# Changing a nanobody against an HPt domain-containing protein

The target is an HPt domain-containing protein from Eubacteriales.

Target sequence: MDREQMEKLAAAGINAVDAMERFMGSDALYKKYMEMFVQDRTYFDLCRAVSTGDWRQAQDASHTLKGICGNLSMTVLYKLFSSQVTLLREGRSDEAAALMPQIDDAYAKAVQAAVQMRTW

Starting nanobody, the first template: EVQLLESGGGLVQPGGSLRLSCAASGFTFDEDIMSWVRQAPGKGPEWVSAIMQKWDSTDYADSVKGRFTISRDNSKNTLYLQMNSLRAEDTAVYYCAKQHAGDYGPTYYRGQGTLVTVSS

The predicted pose of the binder on its target:
Amino acid sequence: MDREQMEKLAAAGINAVDAMERFMGSDALYKKYMEMFVQDRTYFDLCRAVSTGDWRQAQDASHTLKGICGNLSMTVLYKLFSSQVTLLREGRSDEAAALMPQIDDAYAKAVQAAVQMRTW
Amino acid sequence: EVQLLESGGGLVQPGGSLRLSCAASGFTFDEDIMSWVRQAPGKGPEWVSAIMQKWDSTDYADSVKGRFTISRDNSKNTLYLQMNSLRAEDTAVYYCAKQHAGDYGPTYYRGQGTLVTVSS
């Protein structure tokens, strides 16, 4: 992974140095998991759950996304989902829903970066 | 508290087989990337294999492809590495590892390791 690629990941809220350490420098493995992230539908499950007030499903989806993002060094999303999970567990659903604009923005950036990795 | 305990190592002749086990506790086993890492005497750690059950994905380093098989039993919270056609170059301490879901601090957890010695 070259310097320009690492800078694109950083702009998308992804810690490339941490990712290289986690995957022991296997860019191919990280790239494969990033493609699987693009295909994963859990984010859309979260969006639906929040829009319909299904807070149990929102908590489950948010927790799953926290785990995924943490494993892929998506540090911005990891922090947002960690906060959202805590709020949902405490029954603070309005505050958890209020995080969705920031989550949506960070998610779009992470997906865009993962799609760009297809050409790397 | 995350706990990983490797077992199943030992002395084996070239061409032989061993099955390593990793008993895991203190986290949601099926949501994390689990991996095997090895460290040969006098060398740095080398990634061997990874499994991500959420996405039904298994991956191997080129040096072990076709000889090693990673698997997991979620009912026992146990990760396995089946090692066939062992070579002297496979001599190492083998560690089970779990990816840490966080931006800062340790990038992964590992156990104490189990020694595999491949020797005539």

All structures and effects here are computer predictions, with nothing measured in a laboratory.

## Step 1: W55M/G102Y

With W55M in CDR2 and G102Y in CDR3, predicted affinity falls sharply. In the template, binder Trp55 lies against target Tyr33, Met36, Phe37, Ile68 and Leu72 and hydrogen-bonds to Asp40, whereas binder Gly102 only grazes the target. The variant cannot be placed reliably. Losing the broad indole ring from a hydrophobic patch is a plausible cause, though added bulk at 102 may contribute. Neither change is kept.

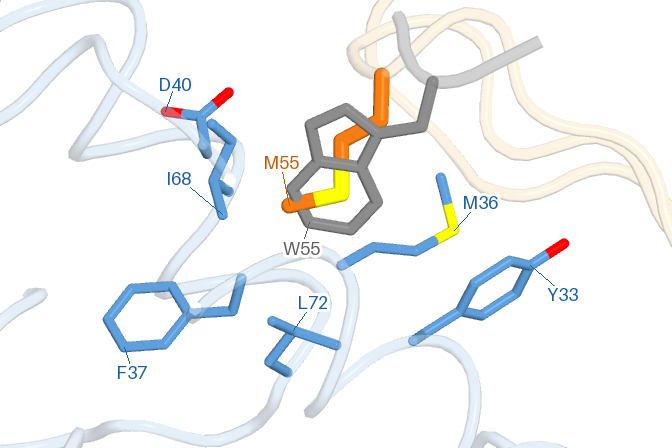
W55M beside target Tyr33, Met36, Phe37 and Asp40, with the old side chain gray, the new one orange and target residues blue. The close-ups each come from a single predicted structure, whose polar contacts are dashed; the discussion ignores those that don't recur across predictions.

## Step 2: I33H/Y108M

The pair I33H/Y108M is disfavored by the calculation. In CDR1, His33 retains the isoleucine's contacts with target Phe23, Tyr33 and Asn71 and adds a backbone hydrogen bond to Asn71. In CDR3, Met108 loses the tyrosine's contact with target Met24. That loss, or a polar ring among aromatic neighbors, may outweigh the new bond. The template stands.

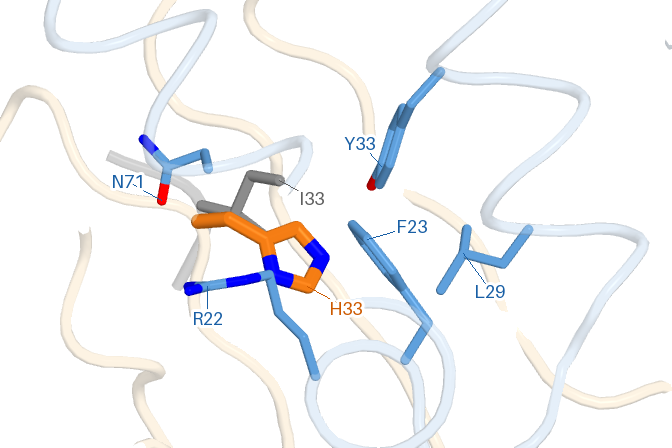
I33H with target Phe23, Tyr33 and Asn71.

## Step 3: E31R/K54R

E31R/K54R is predicted to be neutral. In CDR1, Glu31 hardly reaches the target, while Arg31 meets target His63 and Gly67, hydrogen-bonding to His63 and, through backbone, to Asn71. In CDR2, Arg54 preserves the lysine's salt bridge to target Asp40 and contact with Thr64, and also reaches Thr42 and Ile68. The contacts do not explain why these additions bring no gain, and the template is unchanged.

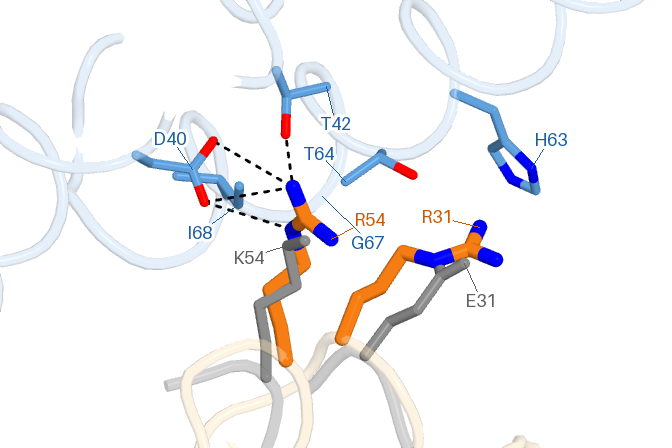
K54R and E31R with target Asp40, Thr42, His63 and Thr64.

## Step 4: I33K/W55Y

The modelled interface deteriorates severely with I33K/W55Y, and no dependable binding arrangement emerges. Lysine puts a charge where binder Ile33 meets target aromatic rings, and tyrosine offers less surface than binder Trp55. Either could be responsible, and both are discarded.

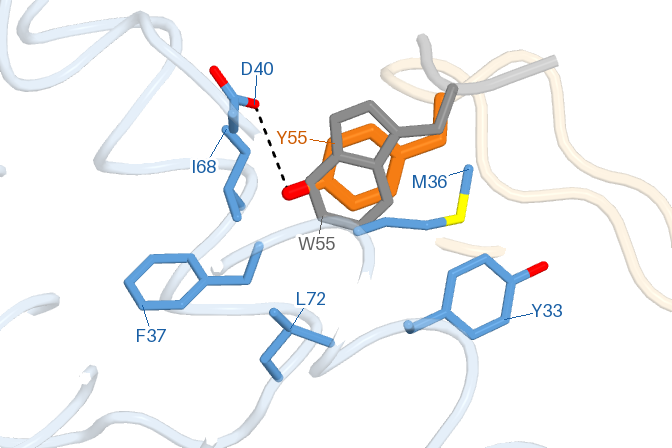
W55Y with target Tyr33, Met36, Phe37 and Asp40.

## Step 5: E31K/I33V

Computed binding stays about level after E31K/I33V. Binder Lys31 finds no lasting partner, and the shorter Val33 keeps target Tyr33 and Asn71 but loses Phe23. Binder Lys54 meanwhile gains a hydrogen bond to target Thr42. A smaller branched hydrophobic residue thus seems tolerable at 33, but the pair is not adopted.

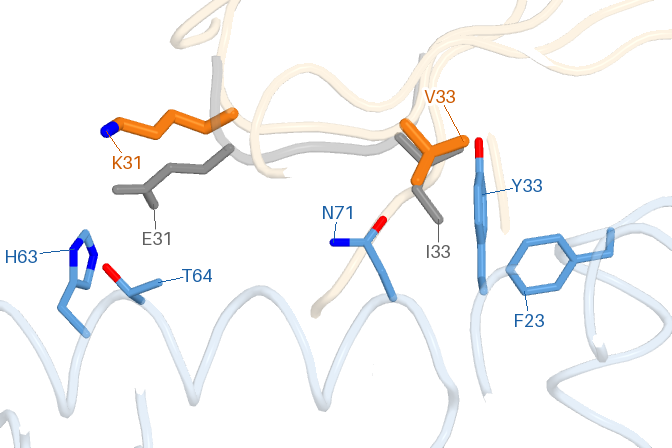
I33V and E31K with target Phe23, Tyr33, His63 and Asn71.

## Step 6: S57V/A101F

S57V/A101F is predicted to be deleterious. In CDR2, Val57 still touches target Met36 but lacks the hydroxyl that bonds serine to target Lys32. In CDR3, Phe101 rests against target Gly70, as alanine does, and against Tyr78. Elsewhere, binder Thr58 gains a backbone hydrogen bond to target Lys32, but binder Lys54 loses its salt bridge and Trp55 parts from target Tyr33. These losses may outweigh the gains, and the template remains.

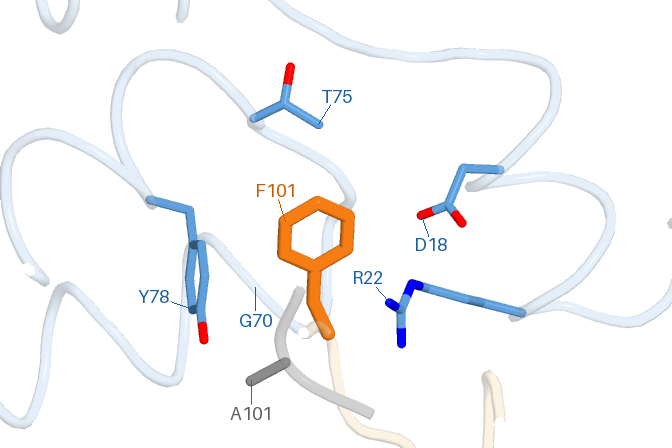
A101F with target Arg22, Gly70 and Tyr78.

## Step 7: W55Y

With W55Y alone, computed binding goes down. The complex is too uncertain to assign new contacts, but tyrosine probably cannot both cover the hydrophobic patch and bond to target Asp40 as tryptophan does. The drop is smaller than in step 4, suggesting that binder Lys33 does additional harm there. Trp55 stays.

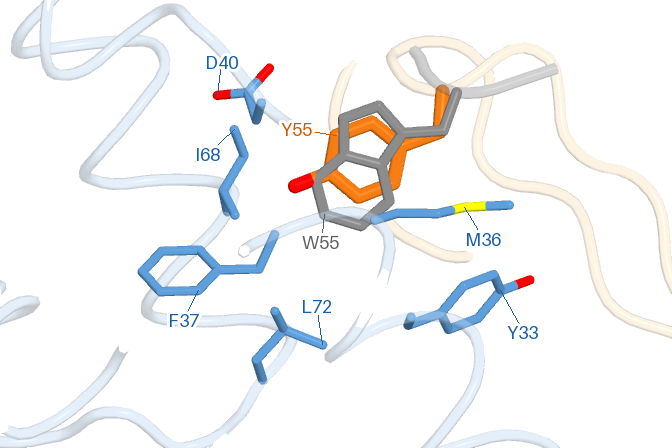
W55Y with target Phe37, Asp40, Ile68 and Leu72.

## Step 8: E31T

The modelled interface improves with E31T. Where glutamate only brushes the surface, binder Thr31 settles against target Thr64 and Gly67 and makes a backbone hydrogen bond to Asn71. A compact side chain may fit this stretch of helix better than the long glutamate, arginine or lysine. The gain comes despite loss of the salt bridge between binder Lys54 and target Asp40, and Thr31 enters the template.

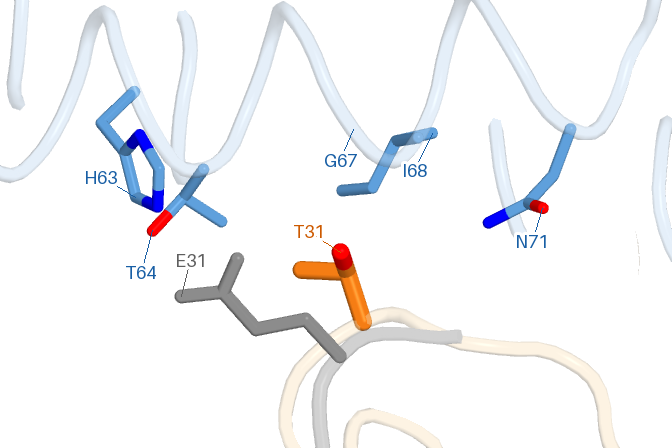
E31T with target Thr64, Gly67 and Asn71.

## Step 9: Q99M/H100F

Predicted affinity rises greatly with Q99M/H100F in CDR3. Like the glutamine, binder Met99 lies along target Arg22 and shares a backbone hydrogen bond with it. Binder Phe100 trades histidine's backbone bond to Arg22 for packing against target Gly70, Asn71 and Tyr78. Glycine leaves room on a helix surface, so a flat nonpolar ring plausibly fits well here.

Binder Ile33 and Asp103 also gain hydrogen bonds to target Asn71 and Tyr78, respectively, while binder Ala101 loses its packing and Asp59 its bond to target Tyr33. The two changes share the credit, and both join the template.

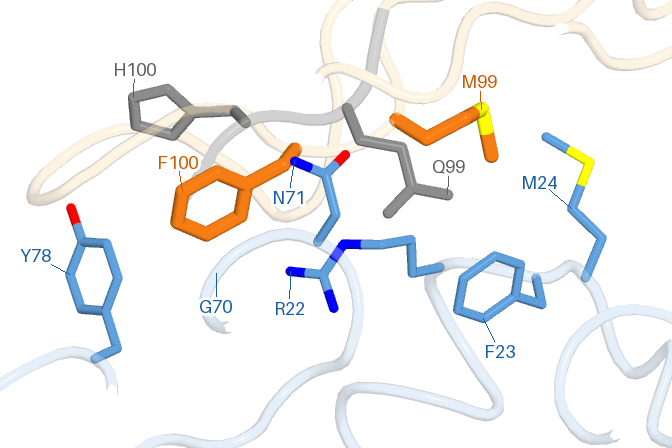
H100F and Q99M with target Arg22, Gly70, Asn71 and Tyr78.

## Step 10: S57Y/D103L

The calculation disfavors S57Y/D103L. Binder Tyr57 spreads over target Lys32, Tyr33 and Met36, and Leu103 in CDR3 over target Thr75, Tyr78 and Lys79. However, the old hydrogen bonds to Lys32 and Tyr78 disappear, and binder Thr31, Met52 and Asp59 lose some packing. The larger or less polar groups may disturb the surrounding fit. Neither is retained.

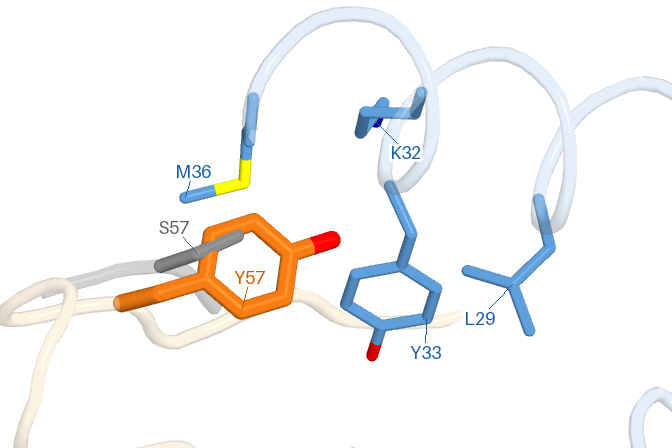
S57Y with target Leu29, Lys32, Tyr33 and Met36.

## Step 11: S57N/D103N

After S57N/D103N, computed binding goes down steeply. Binder Asn57 keeps serine's partners and adds a hydrogen bond to target Tyr33, as does binder Asp59. Binder Asn103 still touches target Tyr78 but no longer bonds to it. A carboxylate may be the better acceptor for that hydroxyl, although the contacts hardly account for so large a drop. The template is unchanged.

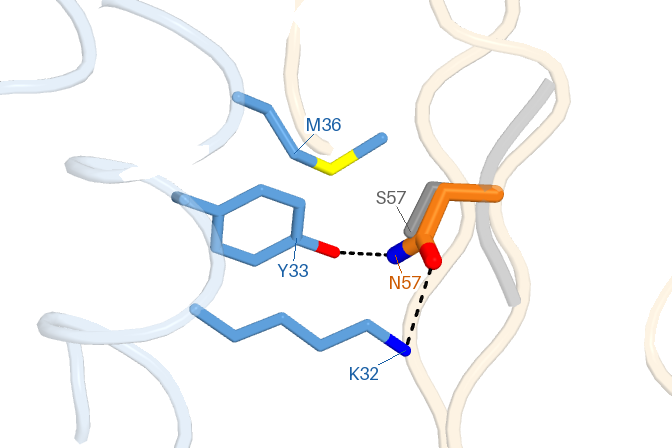
S57N with target Lys32, Tyr33 and Met36.

## Step 12: T31V/I33T

T31V/I33T is predicted to be strongly deleterious. Binder Val31 holds only target Thr64, giving up Gly67, Ile68 and the backbone bond to Asn71. Binder Thr33 hydrogen-bonds to Asn71 but leaves target Phe23 and Tyr33, and binder Asp103 loses its bond to target Tyr78. Since all these CDR1 side chains are branched, the placement of polar and nonpolar groups probably matters as well as shape. Both changes are dropped.

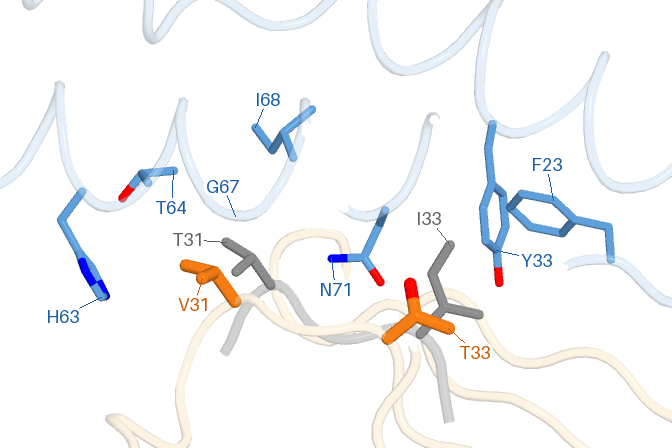
T31V and I33T with target Phe23, Tyr33, Thr64 and Asn71.

## Step 13: D32S/T107H

Predicted affinity falls a long way with D32S/T107H. Binder position 32, in CDR1, only skims target Asn71 before and after. In CDR3, Thr107 hydrogen-bonds to target Glu21 and lies against Glu21 and Arg22, whereas His107 scarcely reaches Asp18 and Arg22. This points to 107, though an effect of Ser32 on loop shape cannot be excluded. The template stands.

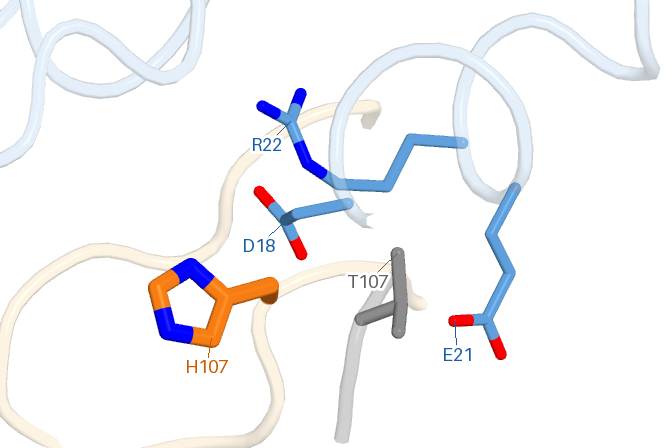
T107H with target Asp18, Glu21 and Arg22.

## Step 14: D32N/I33M

The calculation heavily disfavors D32N/I33M and yields no trustworthy complex. Flexible methionine may fit target Phe23 and Tyr33 less well than a branched side chain. Alternatively, binder Asp32, also removed in step 13, may support CDR1 despite its slight contact with the target. Neither change carries forward.

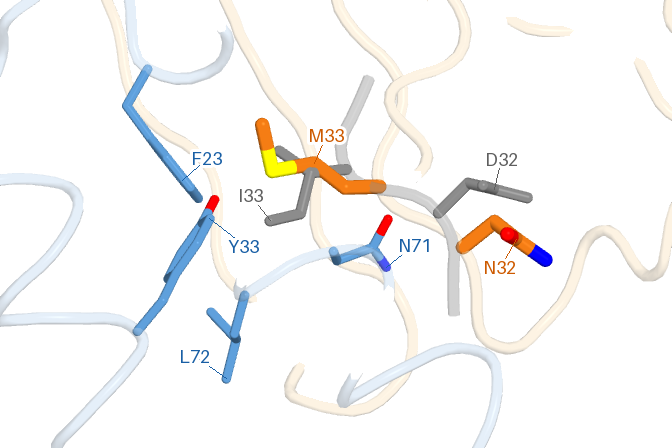
I33M and D32N with target Phe23, Tyr33, Asn71 and Leu72.

## Step 15: K54Y/D59E

K54Y/D59E, in CDR2, is predicted to be beneficial. The template's Lys54 touches only target Thr64, while Tyr54 adds packing against Ile68 and a hydrogen bond to Thr42. Binder Glu59 preserves aspartate's contact with target Leu29 and salt bridge to Lys32. Binder Met52 loses target Tyr33, and binder Ser57 its bond to Lys32. Tyrosine's ring and hydroxyl offer a plausible explanation, but the changes are not separated. Both enter the template.

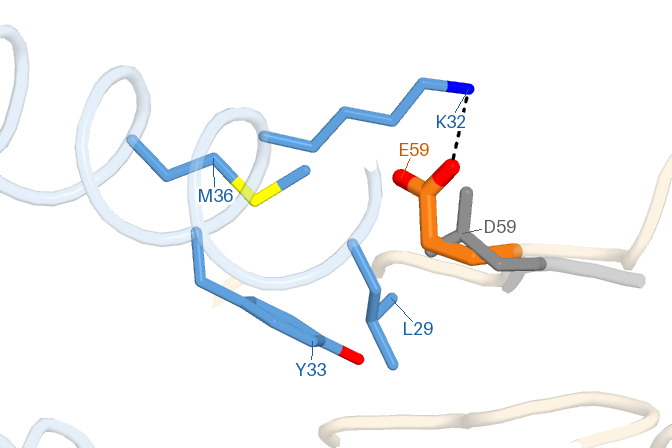
D59E with target Leu29, Lys32, Tyr33 and Met36.

## Step 16: Y54K/F100H

The modelled interface deteriorates sharply with Y54K/F100H, which restores two starting residues. Binder Lys54 loses target Thr42 and Ile68, and binder His100 leaves target Gly70, Asn71 and Tyr78 for a faint contact with Arg22. The bond from binder Asp103 to Tyr78 also goes. Because Met99 and Glu59 remain in the binder, at least one of the replaced rings appears important. The template keeps both.

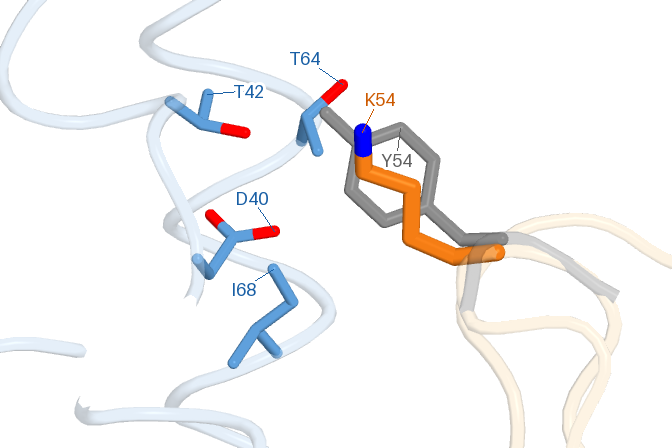
Y54K with target Asp40, Thr42, Thr64 and Ile68.

## Step 17: M99Q/F100E

With M99Q/F100E, predicted affinity falls. Binder Gln99 still lies against target Arg22, but the backbone bond passes to Glu100, which abandons phenylalanine's patch. Binder Glu59 loses its salt bridge and Asp103 its hydrogen bond. New packing by binder Phe29, Met52 and Ala101 may soften these losses, but the pair is not adopted.

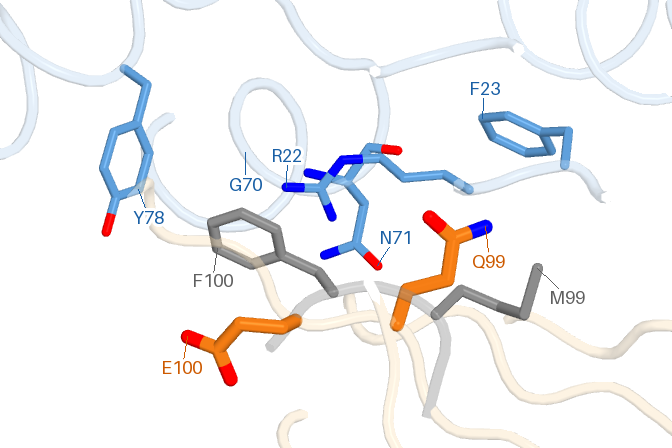
M99Q and F100E with target Arg22, Gly70, Asn71 and Tyr78.

## The final design: E31T/K54Y/D59E/Q99M/H100F

The template from step 15 is the best overall, with a confidently modelled interface and predicted binding far above that of the start.

Final sequence: EVQLLESGGGLVQPGGSLRLSCAASGFTFDTDIMSWVRQAPGKGPEWVSAIMQYWDSTEYADSVKGRFTISRDNSKNTLYLQMNSLRAEDTAVYYCAKMFAGDYGPTYYRGQGTLVTVSS

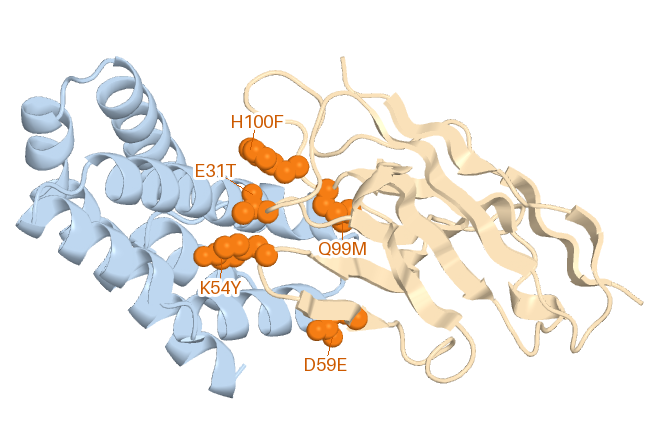
The final complex, with the target pale blue, the binder pale orange and side chains that differ from the start as orange spheres.

## What this target wants from a binder

The predictions favor aromatic side chains against the target's helices. Tryptophan at binder 55 covers the patch around target Met36, Phe37 and Ile68 while bonding to Asp40. Phenylalanine at 100 covers target Gly70, Asn71 and Tyr78, and tyrosine at 54 reaches target Thr42, Thr64 and Ile68, although these two are tested only in paired changes.

Around the rings, the calculation favors a compact threonine at binder 31, a branched hydrophobic residue at 33, methionine at 99 beside target Arg22, and tyrosine at 108 against target Met24. The favored polar contacts join an acidic residue at binder 59 to target Lys32, binder Asp103 to target Tyr78, and binder Thr107 to target Glu21.

The predictions argue against shrinking binder Trp55 and, on the evidence of pairs, against polar residues at 100, polar or unbranched ones at 33, and replacing binder Asp32, Ser57, Asp103, Thr107 or Tyr108. Extra contacts alone do not ensure higher predicted affinity, so each addition must be weighed against what it displaces.